The target is a lysozyme inhibitor LprI family protein from Xanthomonas, possibly a single domain of it.

Target sequence (residues unprefixed): MDLATTAQSNACWTKEVAQSQAHLNDYLQAARTRALTDFGLSADAFDAAQAAWRTYSERQCGNVRVLWGTASVALAKAASCRVDLNDQRSHDLWKSYLTYADRTPSIMPEPALRSGK

Starting antibody Fv (heavy chain H:, light chain L:, each numbered sequentially): VH: EVQLVESGGGVVQPGRSLRLSCAASGFTETILFSHWVRQAPGKGLEWVAVIGNSGGTTYYADSVKGRFTISRDNSKSTLYLQMNNLRAEDTAVYYCARYGLPARRRRGGPLYYREYWGQGTLVTVSS VL: QSVLTQPPSVSAAPGQKVTISCSGSSSIIDDFIVSWYQQLPGTAPKLLIYDNSNRPSGIPDRFSGSKSGTSATLGITGLQTGDEADYYCGTYDSKNGRLVFGGGTKLTVL

All structures and binding effects here are computed predictions, not measurements.

## Candidate 1

Q: Are H:G52P and L:D30F predicted to strengthen or weaken the complex?

A: They weaken it greatly, so the starting design remains the incumbent. There, H:G52 in CDR-H2 grazes target D26, and L:D30 in CDR-L1 forms a salt bridge with R103. Proline may distort the loop, and phenylalanine cannot pair with a charge, but the candidate has no reliable bound model to confirm either cause.

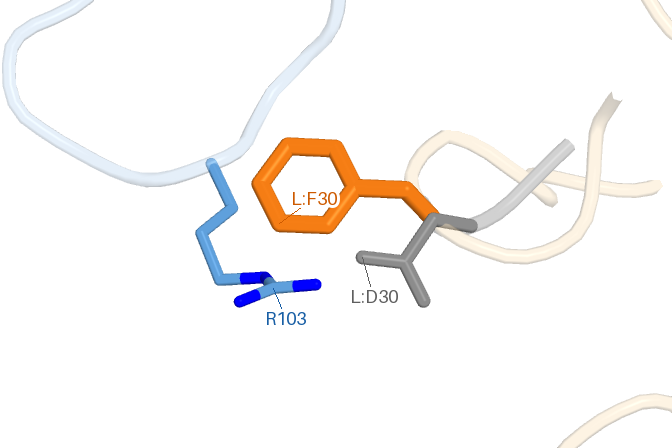
L:D30F near target R103, overlaid on the incumbent's pose, with the old side chain gray, the new orange and the target blue. These views use one predicted model apiece and draw its polar contacts as dashes; the description keeps to bonds found in a majority of the models.

## Candidate 2

Q: Do H:G56K and L:D30S make the binder stick better?

A: No, predicted binding is much worse, and no dependable pose emerges. In the incumbent, H:G56 in CDR-H2 makes a backbone hydrogen bond to D26, and a long lysine may crowd that turn. Serine also removes the charge that L:D30 offers R103, so either change could be responsible.

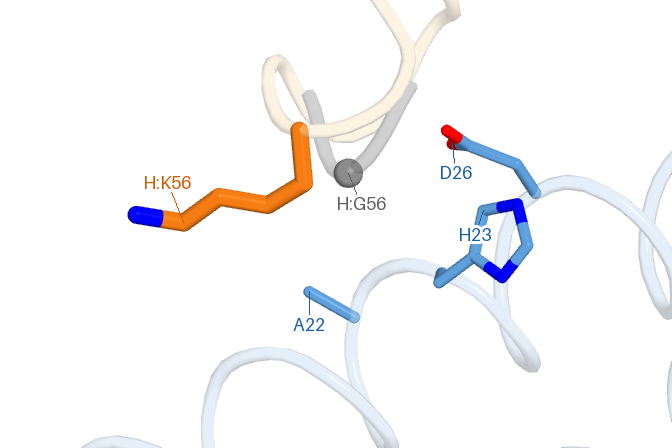
H:G56K with target A22, H23 and D26.

## Candidate 3

Q: With H:N53D and H:G56E swapped in, does the binder hold the target any differently?

A: Yes, its predicted hold is far weaker, and its placement becomes uncertain. H:N53 originally rests against Q29 and hydrogen-bonds to it, while H:G56 bonds to D26. The changes put two negative charges into a loop that grips an aspartate, making repulsion a plausible cause.

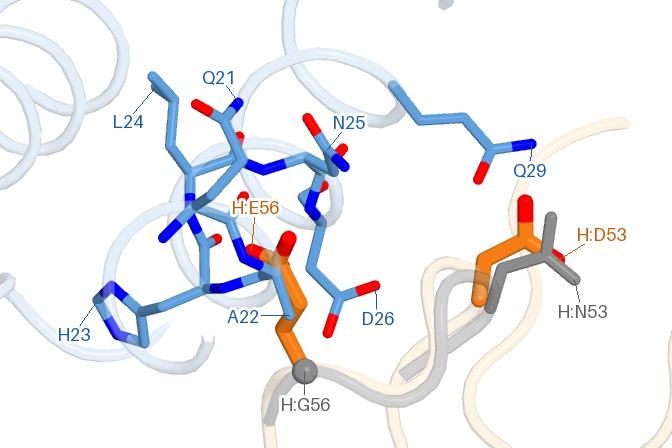
H:G56E and H:N53D overlaid on the incumbent's pose, with target Q21 through D26 and Q29.

## Candidate 4

Q: Colleagues disagree over how H:G56Q with L:S94F compares with the incumbent. What is your view?

A: It is predicted to bind far more poorly. No trustworthy pose results. Glutamine is neutral, so charge may not be the only difficulty at H:G56. However, L:S94 in CDR-L3 lies close to P105, S106, M108 and P109, where a phenyl ring could also be too large.

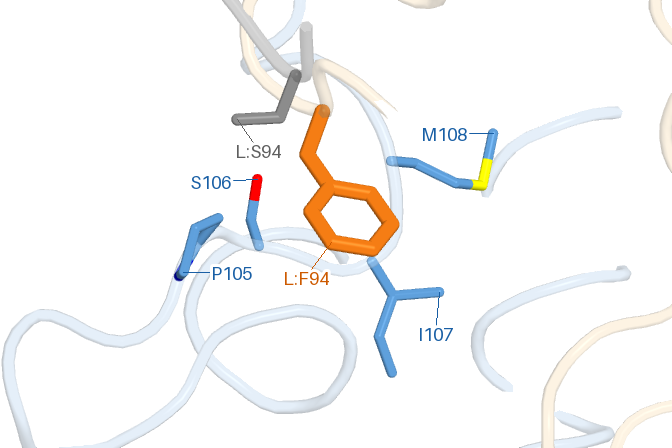
L:S94F with target P105, S106, I107 and M108.

## Candidate 5

Q: What would you anticipate from H:T57I with H:L111E?

A: A large predicted improvement, and both changes carry forward into a new incumbent. H:I57 in CDR-H2 gives up threonine's side-chain hydrogen bond to D26, keeps the backbone bond and packing there, and adds contact with Y27. A nonpolar side chain plausibly suits that aromatic neighbor.

In CDR-H3, H:L111 leans on Y100, whereas H:E111 finds no lasting partner. Elsewhere, H:L101 gains A30 and H:A103 gains I107, while H:S54 loses a hydrogen bond to D26. The contacts point toward isoleucine, but neither change is tested alone.

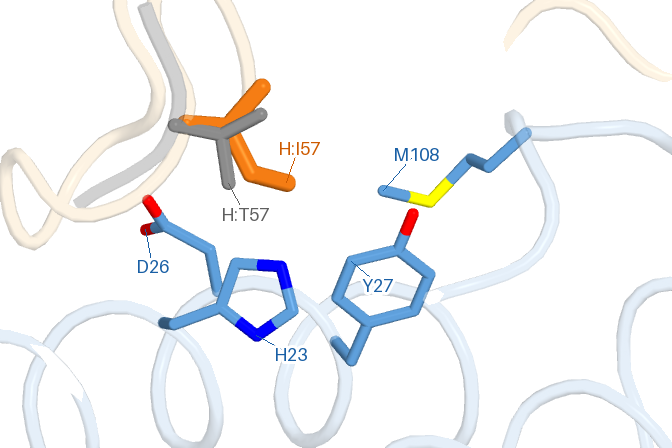
H:T57I with target H23, D26, Y27 and M108.

## Candidate 6

Q: Is binding increased, decreased or unchanged by H:F33W with H:N53R?

A: Sharply decreased, in the prediction. The incumbent sets H:F33 of CDR-H1 against M108, and H:N53 hydrogen-bonds to Q29 and, through the backbone, to D26. Both replacements are larger and may overfill their sites, though the candidate's pose is too uncertain to tell.

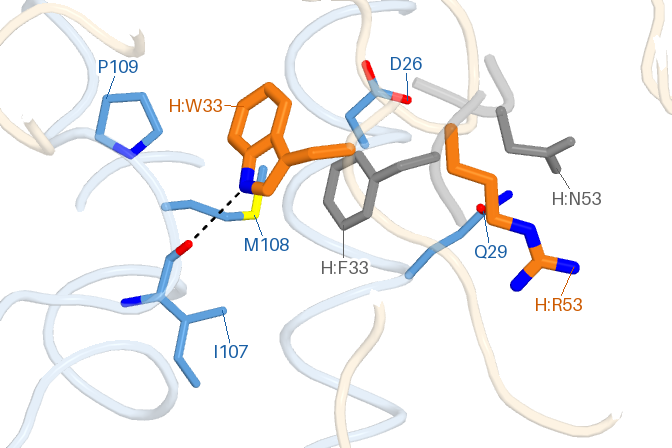
H:N53R and H:F33W with target D26, Q29, I107, M108 and P109.

## Candidate 7

Q: Do H:A103L and L:G97A strengthen or weaken the complex?

A: They strengthen the modeled complex, and both join the incumbent. H:L103 in CDR-H3 keeps alanine's contact with I107 while offering more nonpolar surface. L:A97 in CDR-L3 settles against P109, which glycine only brushes. H:L32 and H:L101 both gain M108, and H:L32 also reaches D26, although H:L101 leaves R34. Fuller hydrophobic packing along the target loop is a likely explanation, with each change's share unknown.

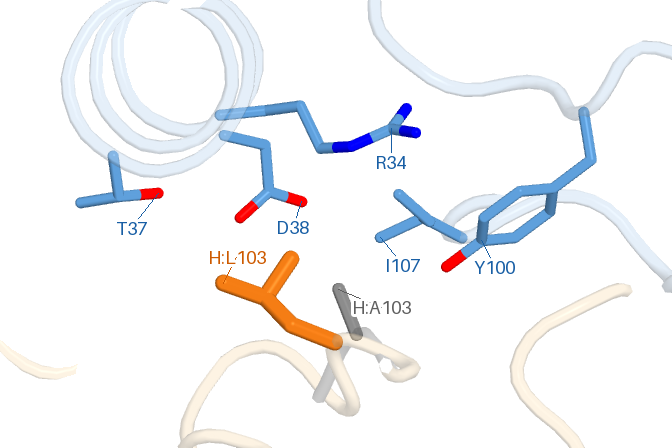
H:A103L with target R34, T37, D38, Y100 and I107.

## Candidate 8

Q: Do L:I29S and L:D31N make the binder stick better?

A: No, predicted binding worsens. In CDR-L1, L:I29 has no persistent target contact, and serine only skims R103 and P105. L:D31 rests on P105, whereas asparagine lies against R103. H:R104 gains a salt bridge to D102, but H:L32 and H:L101 both lose M108. That lost packing may outweigh the gains.

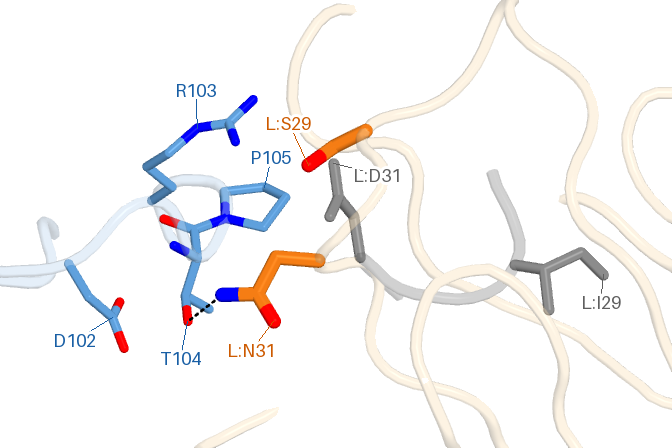
L:D31N and L:I29S with target D102, R103, T104 and P105.

## Candidate 9

Q: If we swap in H:T30F and L:D31N, does the binder's hold change?

A: Yes, it is predicted to loosen. In CDR-H1, H:F30 covers Q29, A30 and T33, where threonine hardly reaches Q29. L:N31 trades P105 packing for a hydrogen bond to R103. Meanwhile H:L32 loses D26, Q29 and A30, suggesting that the ring's new contacts come at the expense of a well-seated leucine.

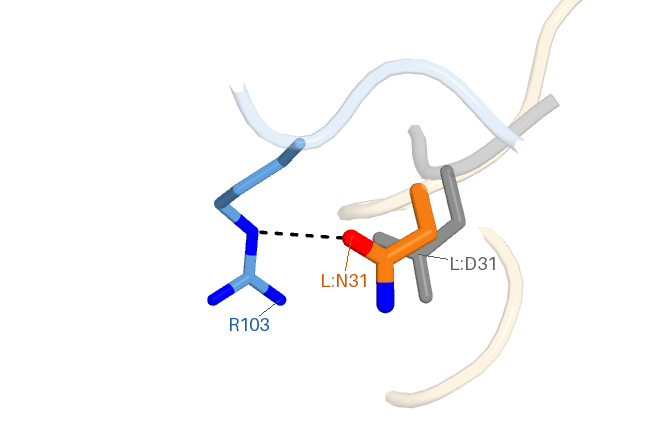
L:D31N near target R103, with the incumbent overlaid on the candidate's pose.

## Candidate 10

Q: A colleague asks whether H:Y112N with L:F32Y binds more poorly or more strongly than the incumbent. What do you think?

A: Predicted binding is comparable, and the incumbent stays. Neither tyrosine nor asparagine at H:112 in CDR-H3 consistently touches the target. L:Y32 in CDR-L1 meets P105 just as phenylalanine does, so the shared aromatic ring seems sufficient. An extra contact between H:I57 and M108 brings no evident benefit.

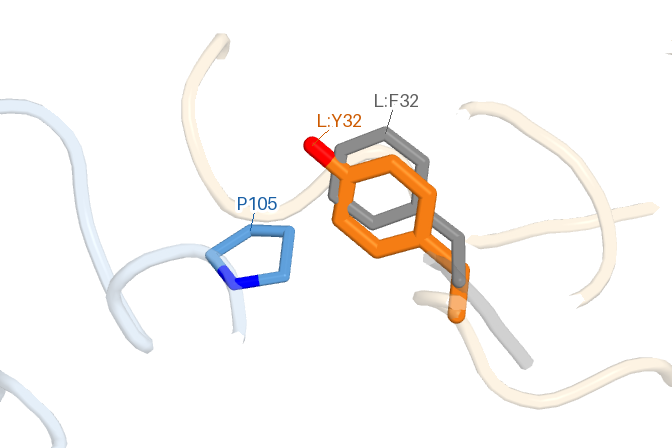
L:F32Y with target P105.

## Candidate 11

Q: What outcome would you expect from H:T30F with H:R114L?

A: A steep decline in computed binding. The binder shifts on the target, H:F30 presses on Q29, and H:L32 again loses D26, Q29 and A30. New contacts from H:P110 to Y100 and T104 apparently do not compensate. Neither residue at H:114 in CDR-H3 steadily engages the target, so any effect there is probably indirect. Both candidates with H:F30 unseat H:L32, which casts suspicion on the ring without isolating it.

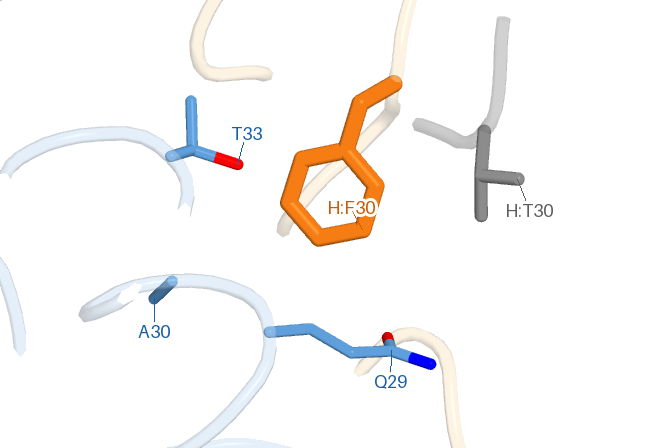
H:T30F with target Q29, A30 and T33.

## Candidate 12

Q: How would you classify binding after H:N53T and L:K95M: increased, decreased or unchanged?

A: Essentially unchanged in the model, so neither change is kept. H:T53 preserves asparagine's hydrogen bonds to D26 and Q29, suggesting that another small, neutral polar residue can do the job. In CDR-L3, L:M95 rests on P105, which lysine only grazes. H:L103 gains R34, while H:R104 loses its hydrogen bond to T104.

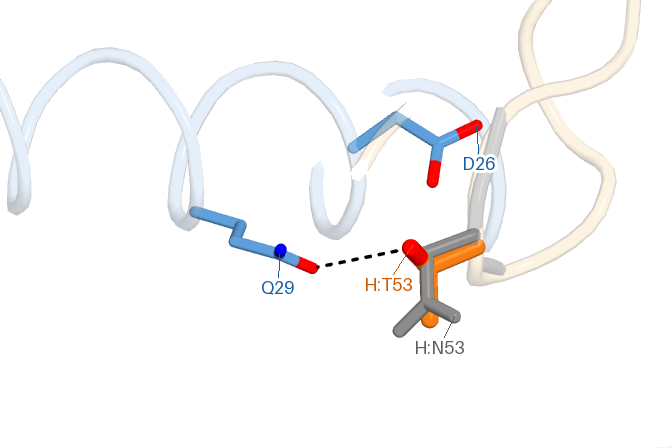
H:N53T with target D26 and Q29.

## Candidate 13

Q: Do H:G56W and L:S94F strengthen or weaken the complex?

A: They are predicted to weaken it severely, leaving no credible pose. In the incumbent, H:G56 bonds to D26, while L:S94 hydrogen-bonds to the S106 backbone and touches I107. Phenylalanine lacks serine's hydroxyl, and tryptophan adds great bulk where glycine has no side chain. Either could disrupt a close fit.

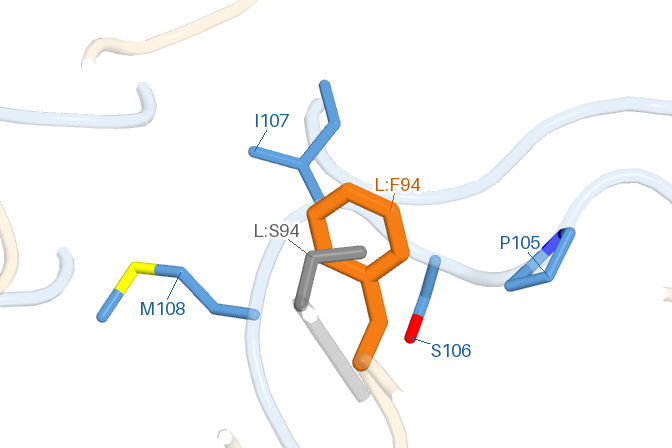
L:S94F with target P105 through M108.

## Candidate 14

Q: Does the binder stick better with H:L101N and L:F32I?

A: No, it is predicted to bind much worse. H:L101 in CDR-H3 bridges the target's helix (A30, T33) and loop (I107, M108), whereas asparagine retains only a faint touch on T33. A polar amide probably suits this largely nonpolar site poorly. L:I32 also loses the ring's contact with P105, and H:L32 loses D26, Q29 and M108, so the decline cannot be assigned to one change.

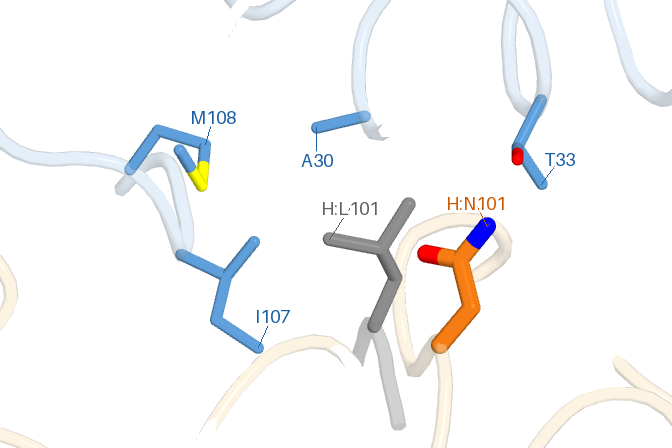
H:L101N with target A30, T33, I107 and M108.

## Candidate 15

Q: With H:I57T and H:L103A swapped in, does the binder hold on any differently?

A: Yes, its predicted hold is far weaker. Both changes restore starting residues, and local contacts explain little: H:T57 still touches D26 and Y27 and regains a hydrogen bond, while H:A103 still meets I107. However, H:L32 and H:L101 lose M108, so the larger side chains may support neighboring packing. Since H:E111 and L:A97 remain in place, at least one of H:I57 and H:L103 matters.

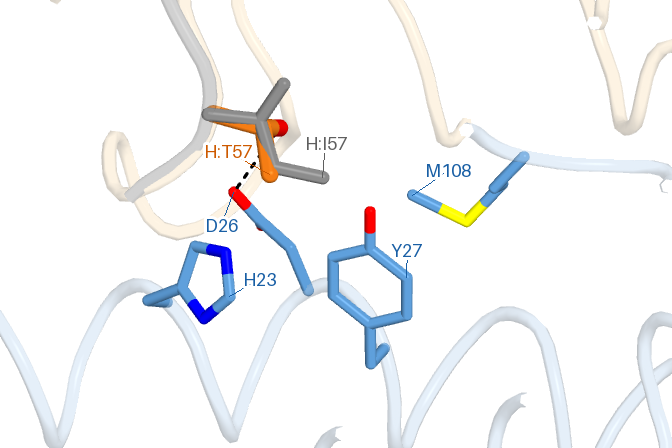
H:I57T with target H23, D26, Y27 and M108.

## Candidate 16

Q: A colleague wants your opinion on H:L101I with L:D31E. How does it compare with the incumbent?

A: It is predicted to bind more poorly. H:I101 keeps A30, T33 and I107 but misses M108, perhaps because isoleucine branches closer to the backbone. L:E31 keeps P105 and adds R103, while H:L32 loses D26 and Q29, and H:S54 loses A22. Both changes preserve chemical character, so shape seems to matter at one or both sites.

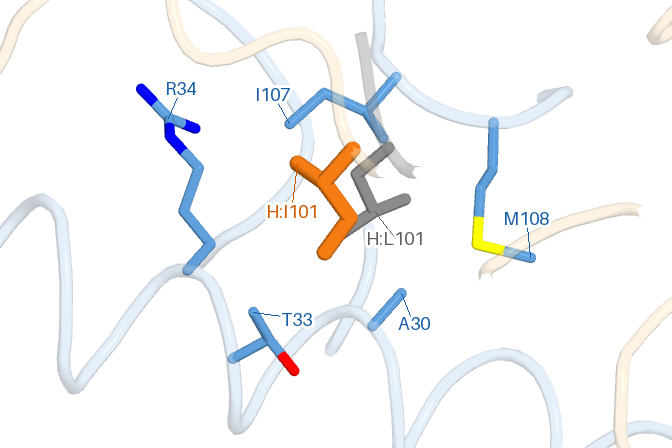
H:L101I with target A30, T33, R34, I107 and M108.

## What the predictions favor

The best design is candidate 7, which carries H:T57I, H:A103L, H:L111E and L:G97A and is predicted to bind far better than the start.

Final sequence: VH: EVQLVESGGGVVQPGRSLRLSCAASGFTETILFSHWVRQAPGKGLEWVAVIGNSGGITYYADSVKGRFTISRDNSKSTLYLQMNNLRAEDTAVYYCARYGLPLRRRRGGPEYYREYWGQGTLVTVSS VL: QSVLTQPPSVSAAPGQKVTISCSGSSSIIDDFIVSWYQQLPGTAPKLLIYDNSNRPSGIPDRFSGSKSGTSATLGITGLQTGDEADYYCGTYDSKNARLVFGGGTKLTVL

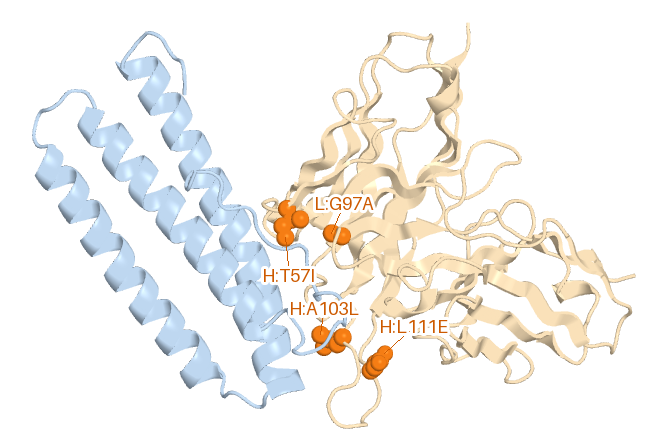
The final complex, with the target pale blue, the binder pale orange and side chains that differ from the start as orange spheres.

The predictions favor a binder that spans the target's helix around D26 to T33 and its loop from T104 to P109. Leucines at H:32 and H:101 touch both surfaces, and H:F33 joins them on M108. Around this center, the favored side chains are nonpolar: isoleucine at H:57 against Y27, leucine at H:103 against I107, and alanine at L:97, which shares P109 with H:Y59.

Target D26 is held by backbone hydrogen bonds from H:53, H:54, H:56 and H:57. That arrangement appears to prefer glycines at H:52 and H:56, with asparagine or threonine at H:53 to bond with Q29. On the light chain, the models favor an aromatic ring at L:32 against P105 and a small hydrogen-bonding serine at L:94 beside S106.

The predictions argue against added bulk or negative charge at H:53 and H:56, large rings at H:30 and L:94, and a polar or differently branched residue at H:101. Every candidate replacing L:D30 or L:D31 also fares worse. Because all changes come in pairs, these single-position preferences remain inferences. Judge each new contact alongside what it displaces, especially the packing of H:L32 and H:L101.